# Nanobody substitutions against a kinesin light chain

The target is kinesin light chain from Rotaria, possibly a single domain of it.

Target sequence: MDDYSKALEFYEKTHKIYEKALPPNHPDLAIPYNNIAAVHYKMNNYSKALEFYEKSHQIFEKALPTNHPDLATSYNNIASVYNDMGDYSKALEFYEKDLEITKNVLPPNHPDLAISYNNIGLLYDDMGDYSKALKFHETALAIRKESLPPEHPAIKRSIDNIASVKQKM

Starting nanobody, numbered sequentially along the chain: QVQLAETGGGLVQPGGARTLSCAASESISRFDVLGWYRQAPGKPRELVAEILFNGITNYGDSLKGRFTISRDNAANTVNLQMNNLAPEDTALYYCNAQRWRLKDFADYWGQGTQVTVSS

Modelled complex:
Amino acid sequence: MDDYSKALEFYEKTHKIYEKALPPNHPDLAIPYNNIAAVHYKMNNYSKALEFYEKSHQIFEKALPTNHPDLATSYNNIASVYNDMGDYSKALEFYEKDLEITKNVLPPNHPDLAISYNNIGLLYDDMGDYSKALKFHETALAIRKESLPPEHPAIKRSIDNIASVKQKM
Amino acid sequence: QVQLAETGGGLVQPGGARTLSCAASESISRFDVLGWYRQAPGKPRELVAEILFNGITNYGDSLKGRFTISRDNAANTVNLQMNNLAPEDTALYYCNAQRWRLKDFADYWGQGTQVTVSS
């Protein structure tokens, strides 16, 4: 049995344990589904990844306020799968749902907000809209510089993303 | 805002033991990775130990067996048990937490707690 198959078995067993131990709408019931989805994503099984991310998202929607950061994370992950599938229209739709929550709920220098901007920048880069990609990556870098040490890997990633986009312009 | 606060540092004799504790302002179950790093004077920061959301642990080279990372969900802490301490273990020890998204991640750091092993 390969490592991904063992991971799937483990998370499926974990889900059964959580179902017995937790109330029906407890947000922790979404965790095994989120983990199963991530394994399928790493295997390039994008349809399966979406199926399990959507199951996780439905639990979060029932269990959490509509502006909760875990819903934003869920939207961001769904958008990222659509981006890698080449469905840029759907990817943008779900990144905008993520950003709507993170902009309205989180401080302007919050690291999750920088992630939202970074990932929209990656989407526009993949779409070939380098002007928008640059704008979003520069916004992510500005947030990270406000809250992180200069040598932080996230700052380096933003700088590298900006340089990569500029070379394509 | 996620805040991490380290405790348990101080002066220890060679061969001694010490437990470091890191309290988080949010539930530790919401992080994908929790870990301890250290930085000795004049050296880069290095991984000591980490524990993933699924319980898998990883240790820096030569530290497994002497150091043990664990979670205490009731106390909402991630702990580092350090045994058989030597002067080369003198360092500033940092708590780290990571929250993953598919294409990026956020990580959070404590201010650090000093462990000094006398010579």
């Amino acid at each position: 049995m390969d490592d991904y198959s063992k991971a799937l078995e483990f998370y499926e067993k974990t889900h059964k344990i959580y179902e017995k131990a937790l109330p029906p709408n407890h947000p922790d019931l979404a965790i095994p589904y989120n983990n199963i989805a991530a394994v399928h994503y790493k295997m390039n099984n994008y349809s399966k990844a979406l199926e399990f991310y959507e199951k996780s998202h439905q639990i979060f929607e029932k269990a959490l306020p509509t502006n909760h950061p875990d819903l934003a994370t869920s939207y961001n992950n769904i958008a990222s799968v659509y981006n890698d599938m080449g469905d840029y229209s759907k990817a943008l739709e779900f990144y905008e749902k993520d950003l709507e929550i993170t902009k309205n709920v989180l401080p302007p220098n919050h690291p999750d907000l920088a992630i939202s901007y970074n990932n929209i920048g990656l989407l526009y880069d993949d779409m070939g809209d380098y002007s928008k990609a640059l704008k979003f990556h520069e916004t992510a870098l500005a947030i990270r510089k406000e809250s992180l040490p200069p040598e932080h890997p996230a700052i380096k990633r933003s700088i590298d993303n900006i340089a990569s986009v500029k070379q394509k312009m | 805002q996620v805040q991490l606060a380290e405790t348990g540092g101080g002066l220890v004799q060679p061969g001694g033991a010490r437990t470091l504790s890191c309290a988080a302002s949010e539930s530790i179950s919401r992080f994908d990775v929790l870990g301890w790093y250290r930085q000795a004077p004049g050296k880069p920061r290095e991984l000591v130990a980490e524990i993933l959301f699924n319980g898998i642990t990883n240790y820096g080279d030569s530290l497994k067996g002497r150091f043990t990372i664990s979670r205490d969900n009731a106390a909402n802490t991630v702990n580092l048990q350090m045994n058989n301490l030597a002067p080369e273990d003198t360092a500033l020890y940092y708590c780290n937490a990571q929250r993953w998204r598919l294409k990026d991640f956020a990580d959070y750091w404590g201010q650090g707690t000093q462990v000094t092993v006398s010579s």

Every structure, and every verdict on whether a change helps binding, is computed rather than measured.

Design 1. S29E with F53N is likely an improvement. The starting nanobody cannot be placed reliably on the target, but this variant can. Its N53, in CDR2, hydrogen-bonds to target Y11, while E29, in CDR1, finds no steady partner. The small amide plausibly suits the tyrosine hydroxyl, though the two substitutions cannot be credited separately. This design becomes the incumbent, on which further substitutions are made.

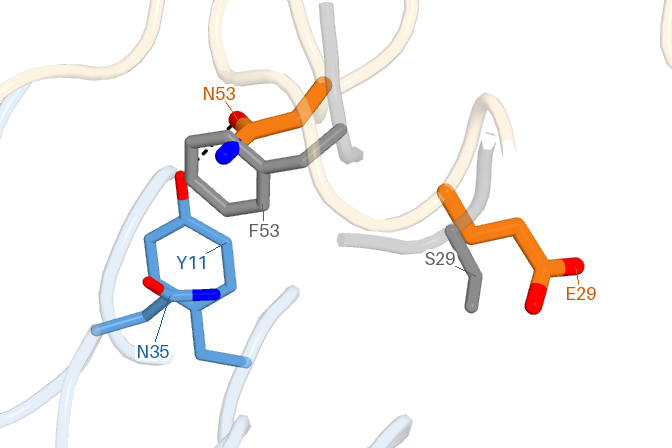
F53N and S29E with target Y11 and N35, showing old side chains in gray, new ones in orange and target residues in blue. These views use one predicted model apiece and draw its polar contacts as dashes; the text counts only contacts that most of the models share.

Design 2. The L102A variant, set against the incumbent, is a weaker predicted binder. In CDR3, L102 rests against target Y41, Y53, N77 and S80, and its backbone hydrogen-bonds to N77. With alanine, no reliable binding mode emerges, probably because a methyl group cannot fill the space beside the two rings. Leucine stays.

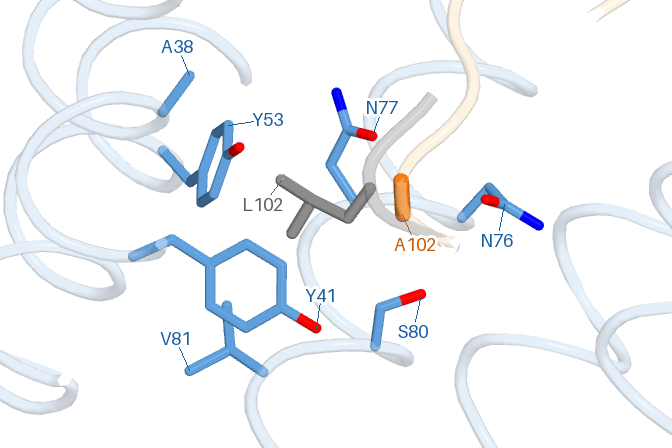
L102A among target Y41, Y53, N77 and S80.

Design 3. As a result of D104Q, predicted affinity falls. The binder's CDR3 residue D104 forms salt bridges with target R144 and R157, hydrogen-bonds to N118 and lies against I115. Glutamine can still hydrogen-bond but is longer and neutral, and the variant's placement is uncertain. The arginine pair appears to need a negative partner, and aspartate is kept.

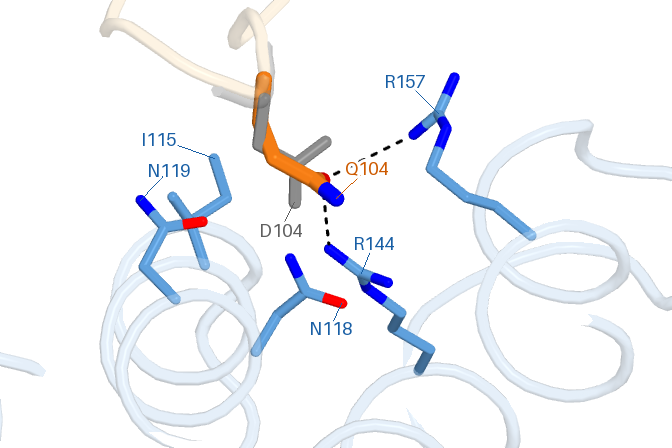
D104Q with target I115, N118, R144 and R157.

Design 4. Introduce R101K and K103L, and modelled binding declines. In the incumbent's CDR3, R101 hydrogen-bonds to target T73 and touches I115, while K103 pairs with target D84 and lies along S80, N83 and L122. The variant has no dependable pose and is dropped. Leucine cannot form the salt bridge, and lysine lacks arginine's broad hydrogen-bonding head, so either could be responsible.

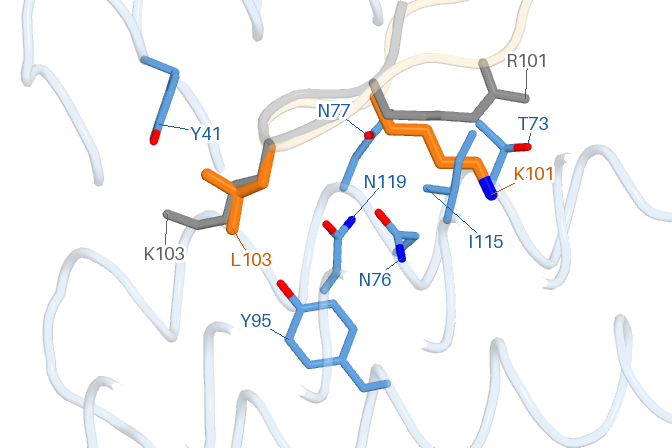
R101K and K103L near target Y41, T73, I115 and N119.

Design 5. Variant R101K with L102K, assessed against the target, shows a large loss in predicted affinity. It has no trustworthy placement and is discarded. Besides altering the arginine that meets target T73, it puts a charge where leucine sits against target Y41 and Y53. Burying that charge may explain why the loss exceeds that of design 4, which shares R101K.

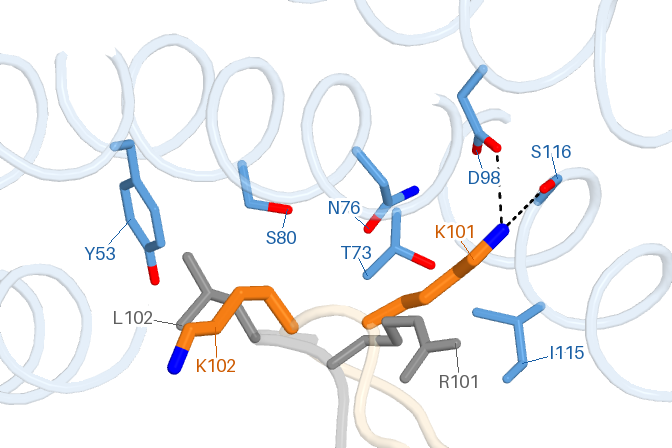
R101K and L102K near target Y53, T73, S80 and D98.

Design 6. With L102Q, binding holds about steady, per the model. The binder's Q102 keeps the packing against target Y41, N77 and S80, hydrogen-bonds to target Y53, and adds backbone bonds to N76 and N119. A neutral side chain of roughly leucine's size seems acceptable here, with the new bonds perhaps only repaying the cost of burying an amide. The incumbent keeps leucine.

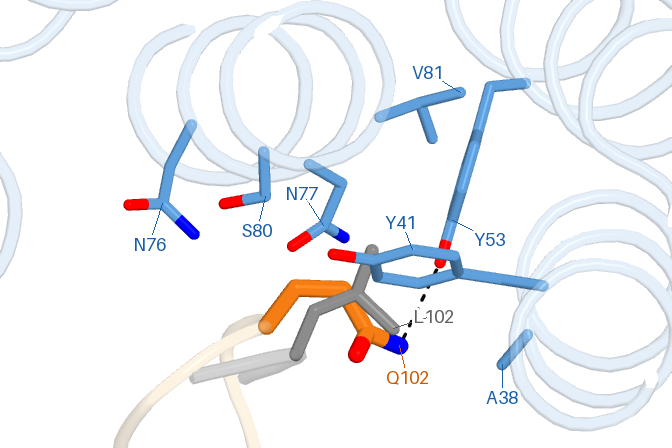
L102Q among target Y41, Y53, N76, N77 and S80.

Design 7. The combination of N53I, R99T, A106L and D107N is likely a setback. In the incumbent, N53 bonds to target Y11, and in CDR3, R99 grazes target D112, A106 meets P111 and D107 meets H152. The variant does not dock convincingly and is set aside. Losing the amide or crowding the proline could matter, but no single cause can be identified.

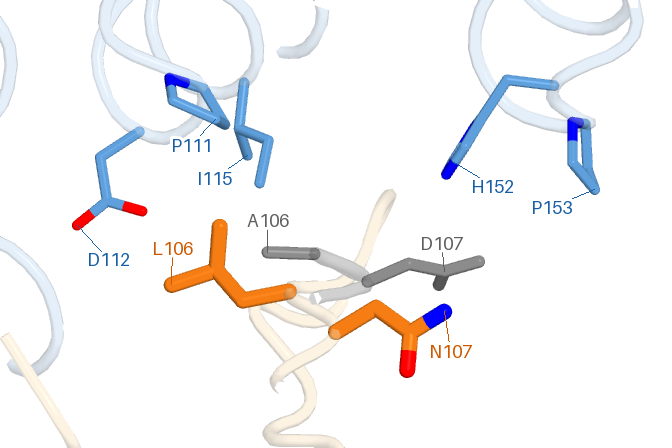
A106L and D107N near target P111, D112 and H152.

Design 8. The E29S, N53F, N54F and R99W variant is expected to bind more weakly than the incumbent. It reverses design 1 and adds two aromatic rings, one replacing the CDR2 asparagine that touches target F10, the other replacing the arginine near target D112. No clear pose results, so the contacts cannot apportion blame. None of these substitutions is kept.

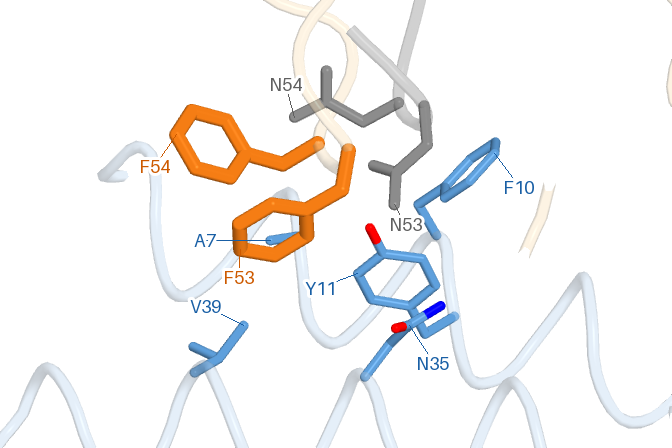
N53F and N54F near target A7, F10, Y11 and N35.

Design 9. As a result of W100F and D107A, computed affinity is reduced. The binder's W100 only brushes target K42, and its D107 leans on target H152. Both replacements are smaller, and the complex becomes uncertain. Such modest contacts do not readily explain the loss. The incumbent stands.

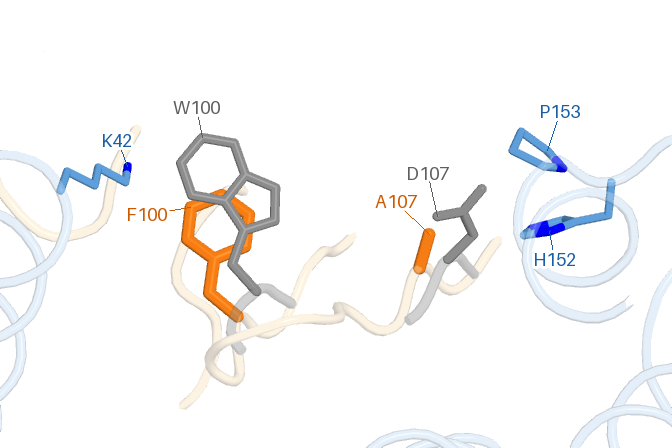
D107A and W100F with target K42, H152 and P153.

Design 10. Introduce N53S and F105L, and the prediction is a decline in binding. The CDR3 residue F105 packs against target R157 and bonds to it through the backbone. Leucine lacks a flat face to offer the arginine, and serine may be too short to reach target Y11. Without a settled pose, both explanations remain tentative. Neither substitution is retained.

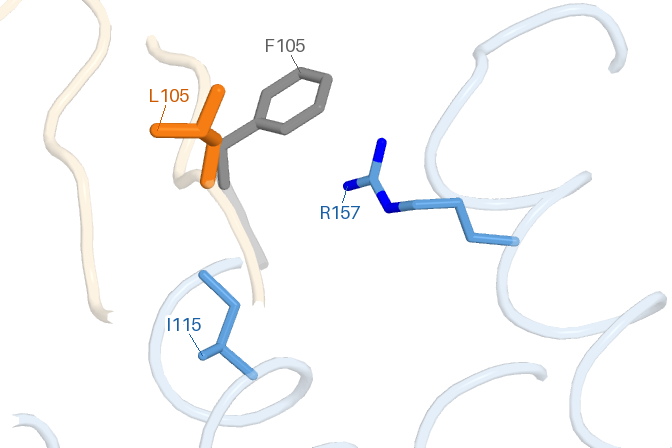
F105L beside target I115 and R157.

Design 11. Variant F105Y shows a gain in predicted affinity. The binder's Y105 preserves the packing and backbone bond to target R157 and adds a side-chain hydrogen bond to it. Elsewhere, binder N53 now packs against target Y11. The hydroxyl probably helps by supplying a polar contact without sacrificing the ring. This becomes the incumbent.

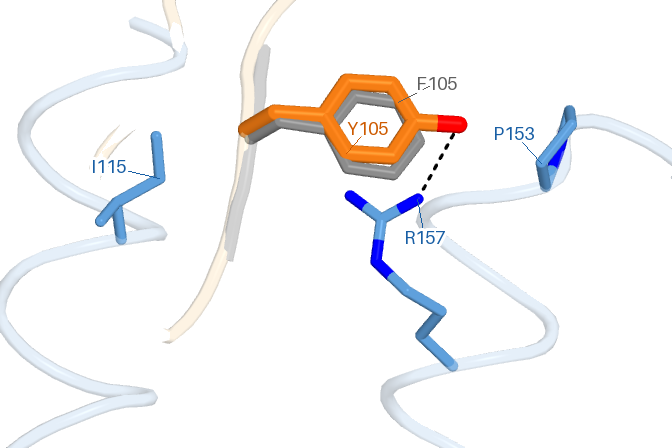
F105Y beside target I115, P153 and R157.

Design 12. With N53I and Y105F, binding drops, per the model. The binder gives up the hydroxyl that bonds to target R157 and the amide that now bonds to target Y11 and N35. This variant differs from design 1 only by N53I yet cannot be placed reliably, suggesting that isoleucine fits poorly here. Design 11 remains the incumbent.

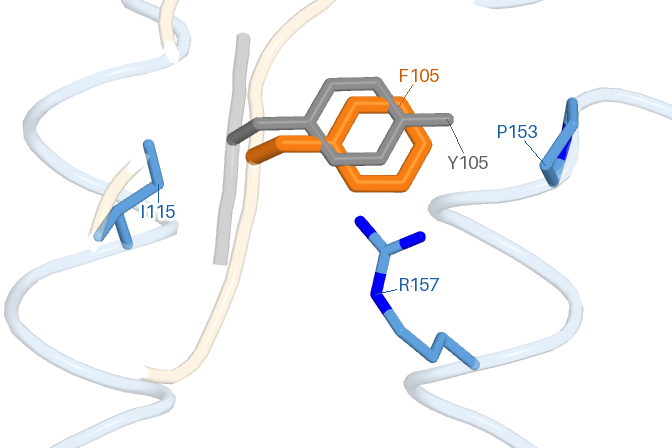
Y105F beside target I115, P153 and R157.

Design 13. R30D is likely a setback. In CDR1, R30 forms salt bridges with target D28 and D70, whereas aspartate makes no lasting contact, presumably repelled by this acidic patch. Binder E29 also loses a hydrogen bond to target Y18. A new backbone bond from binder D107 to target H152 apparently does not compensate, and the substitution is rejected.

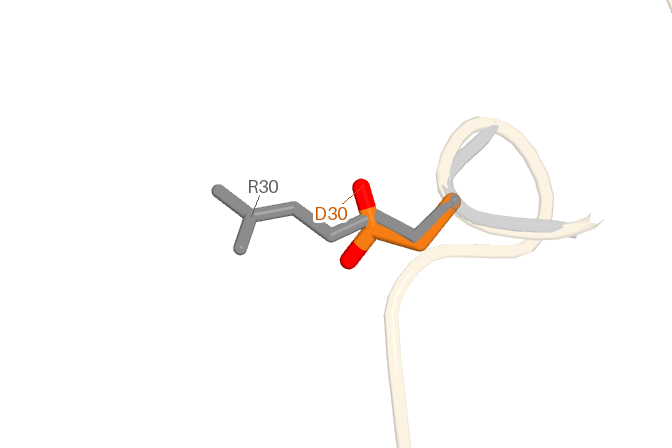
R30D with the old binder laid onto the new pose, and no target residue close enough to draw.

Design 14. The E29S and D104S variant, set against the incumbent, is a weaker predicted binder. Its S104 still touches target I115 but loses the salt bridges to R144 and R157 and the bond to N118, and neighbouring binder Y105 loses its hydrogen bonds to R157. Binder S29 escapes a like-charge approach to target D28 but forfeits the bond to Y18. Given design 3, the missing charge at 104 is the likelier cause. Both acidic residues stay.

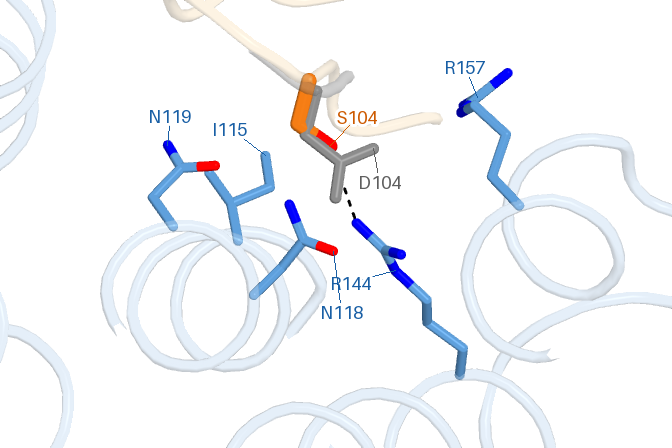
D104S with target I115, N118, R144 and R157.

Design 15. As a result of E29D, N53Y, D104S and Y105L, much predicted affinity is lost. The binder surrenders both the charge and the ring that engage target R157, shortens the acid that reaches target Y18, and replaces the amide facing target Y11. These costs may add up, but there is no credible pose to show how. The incumbent is unchanged.

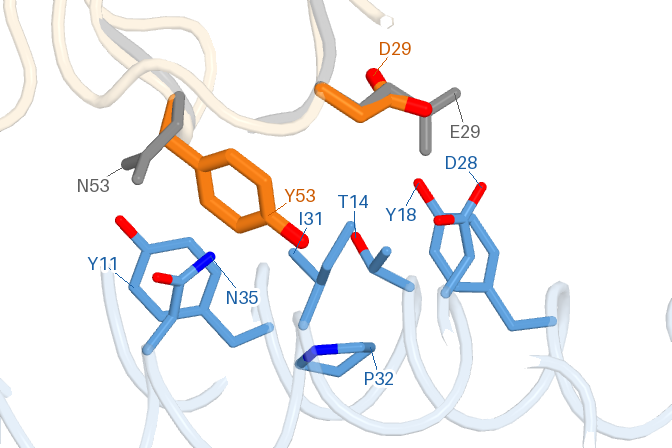
N53Y and E29D laid onto the earlier design's pose, near target Y11, Y18, D28 and N35.

Design 16. Introduce R30K and I56V, and modelled binding improves. The binder's K30 keeps the salt bridge to target D70 but not the one to D28, and position 56, in CDR2, has no steady contact before or after. The contacts do not explain the gain, although it is compatible with a preference for positive charge at 30. Both substitutions enter the incumbent.

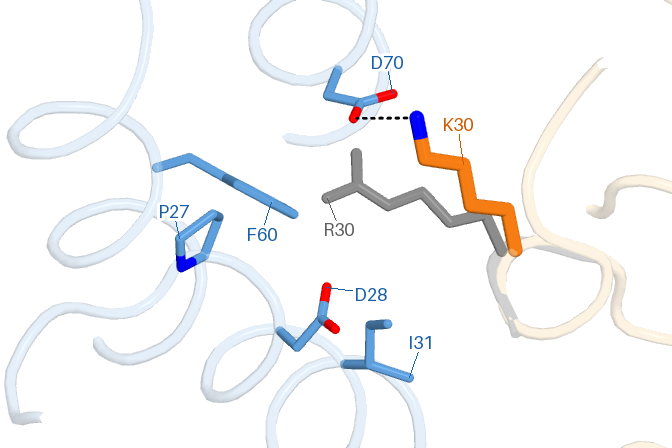
R30K near target D28, I31, F60 and D70.

Design 17. Variant N53F shows a large loss in predicted affinity. The incumbent's N53 both packs against target Y11 and hydrogen-bonds to it. Phenylalanine is bulkier and has no polar group, and the variant adopts no convincing position. With these neighbouring residues, the ring seems unable to replace the amide, so the design is dropped.

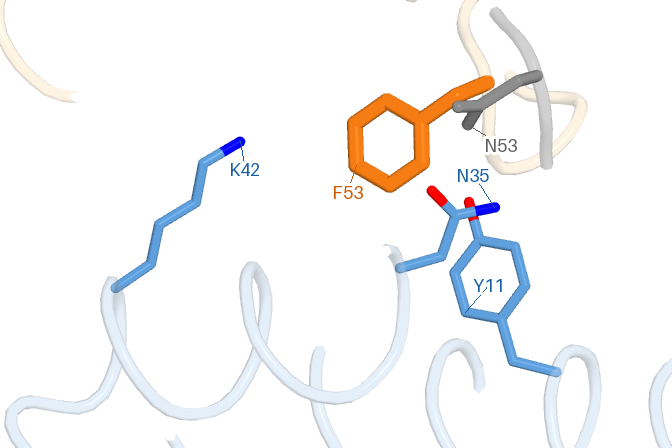
N53F near target Y11, N35 and K42.

Design 18. With N53F, N54Y, R99W and L102I, binding rises greatly, per the model. Binder F53 now nestles among target Y11, N35, A38, V39 and K42, bonding to Y11 through its backbone. Binder Y54 lies against target Y4 and A7, where asparagine touched F10 and Y11. In CDR3, W99 hydrogen-bonds to target D112, replacing an arginine with no steady partner, and I102 retains leucine's contacts while adding a backbone bond to target N76. Some packing by binder K103 and A106 is lost. Since N53F alone is strongly unfavorable, one or more of its companions probably let the ring settle, though design 8 suggests R99W may not suffice. All four substitutions are kept.

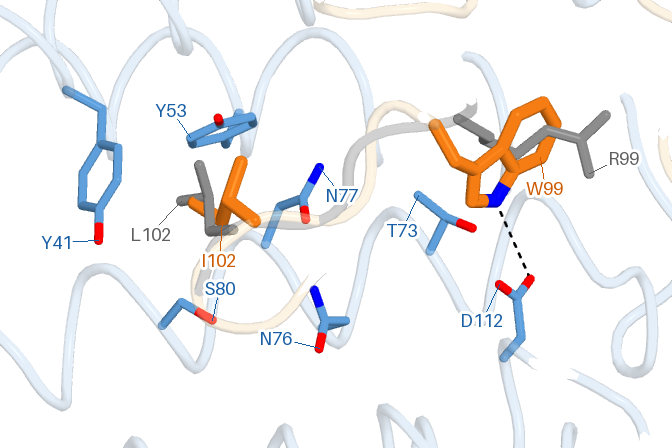
L102I and R99W with target Y41, Y53, N76, N77 and D112.

Design 18 is the best overall and is predicted to bind far better than the start. It carries S29E, R30K, N54Y, I56V, R99W, L102I and F105Y, with the original F53 restored.

Final sequence: QVQLAETGGGLVQPGGARTLSCAASESIEKFDVLGWYRQAPGKPRELVAEILFYGVTNYGDSLKGRFTISRDNAANTVNLQMNNLAPEDTALYYCNAQWWRIKDYADYWGQGTQVTVSS

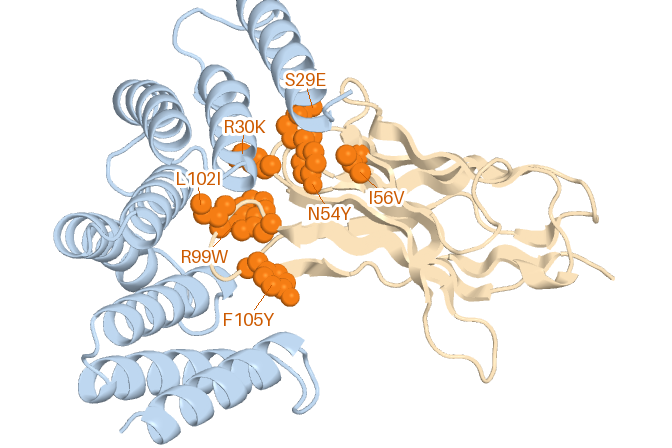
The whole final complex, with the target in pale blue, the binder in pale orange and side chains that differ from the start as orange spheres.

For this target, the predictions favor an interface carried mainly by binder residues 99 to 105 of CDR3. Position 104 needs an acid for target R144 and R157, and 105 does best with tyrosine, which offers R157 both a ring and a hydroxyl. Position 102 suits a medium-sized, uncharged side chain against target Y41 and Y53. In the final model, binder W100 packs against target I31, N34, F60 and T73, R101 pairs with target D98 and D112, and K103 pairs with target D84. These three are worth preserving, although none is tested alone.

Outside CDR3, the predictions favor a positive residue at binder position 30, facing target D70. Position 53 depends on context: asparagine serves in the earlier designs, while phenylalanine is favored only in the design that also has Y54, W99 and I102. They argue against neutralizing 104, placing alanine or, probably, a charge at 102, making 30 acidic, or exchanging N53 for a hydrophobic residue on its own.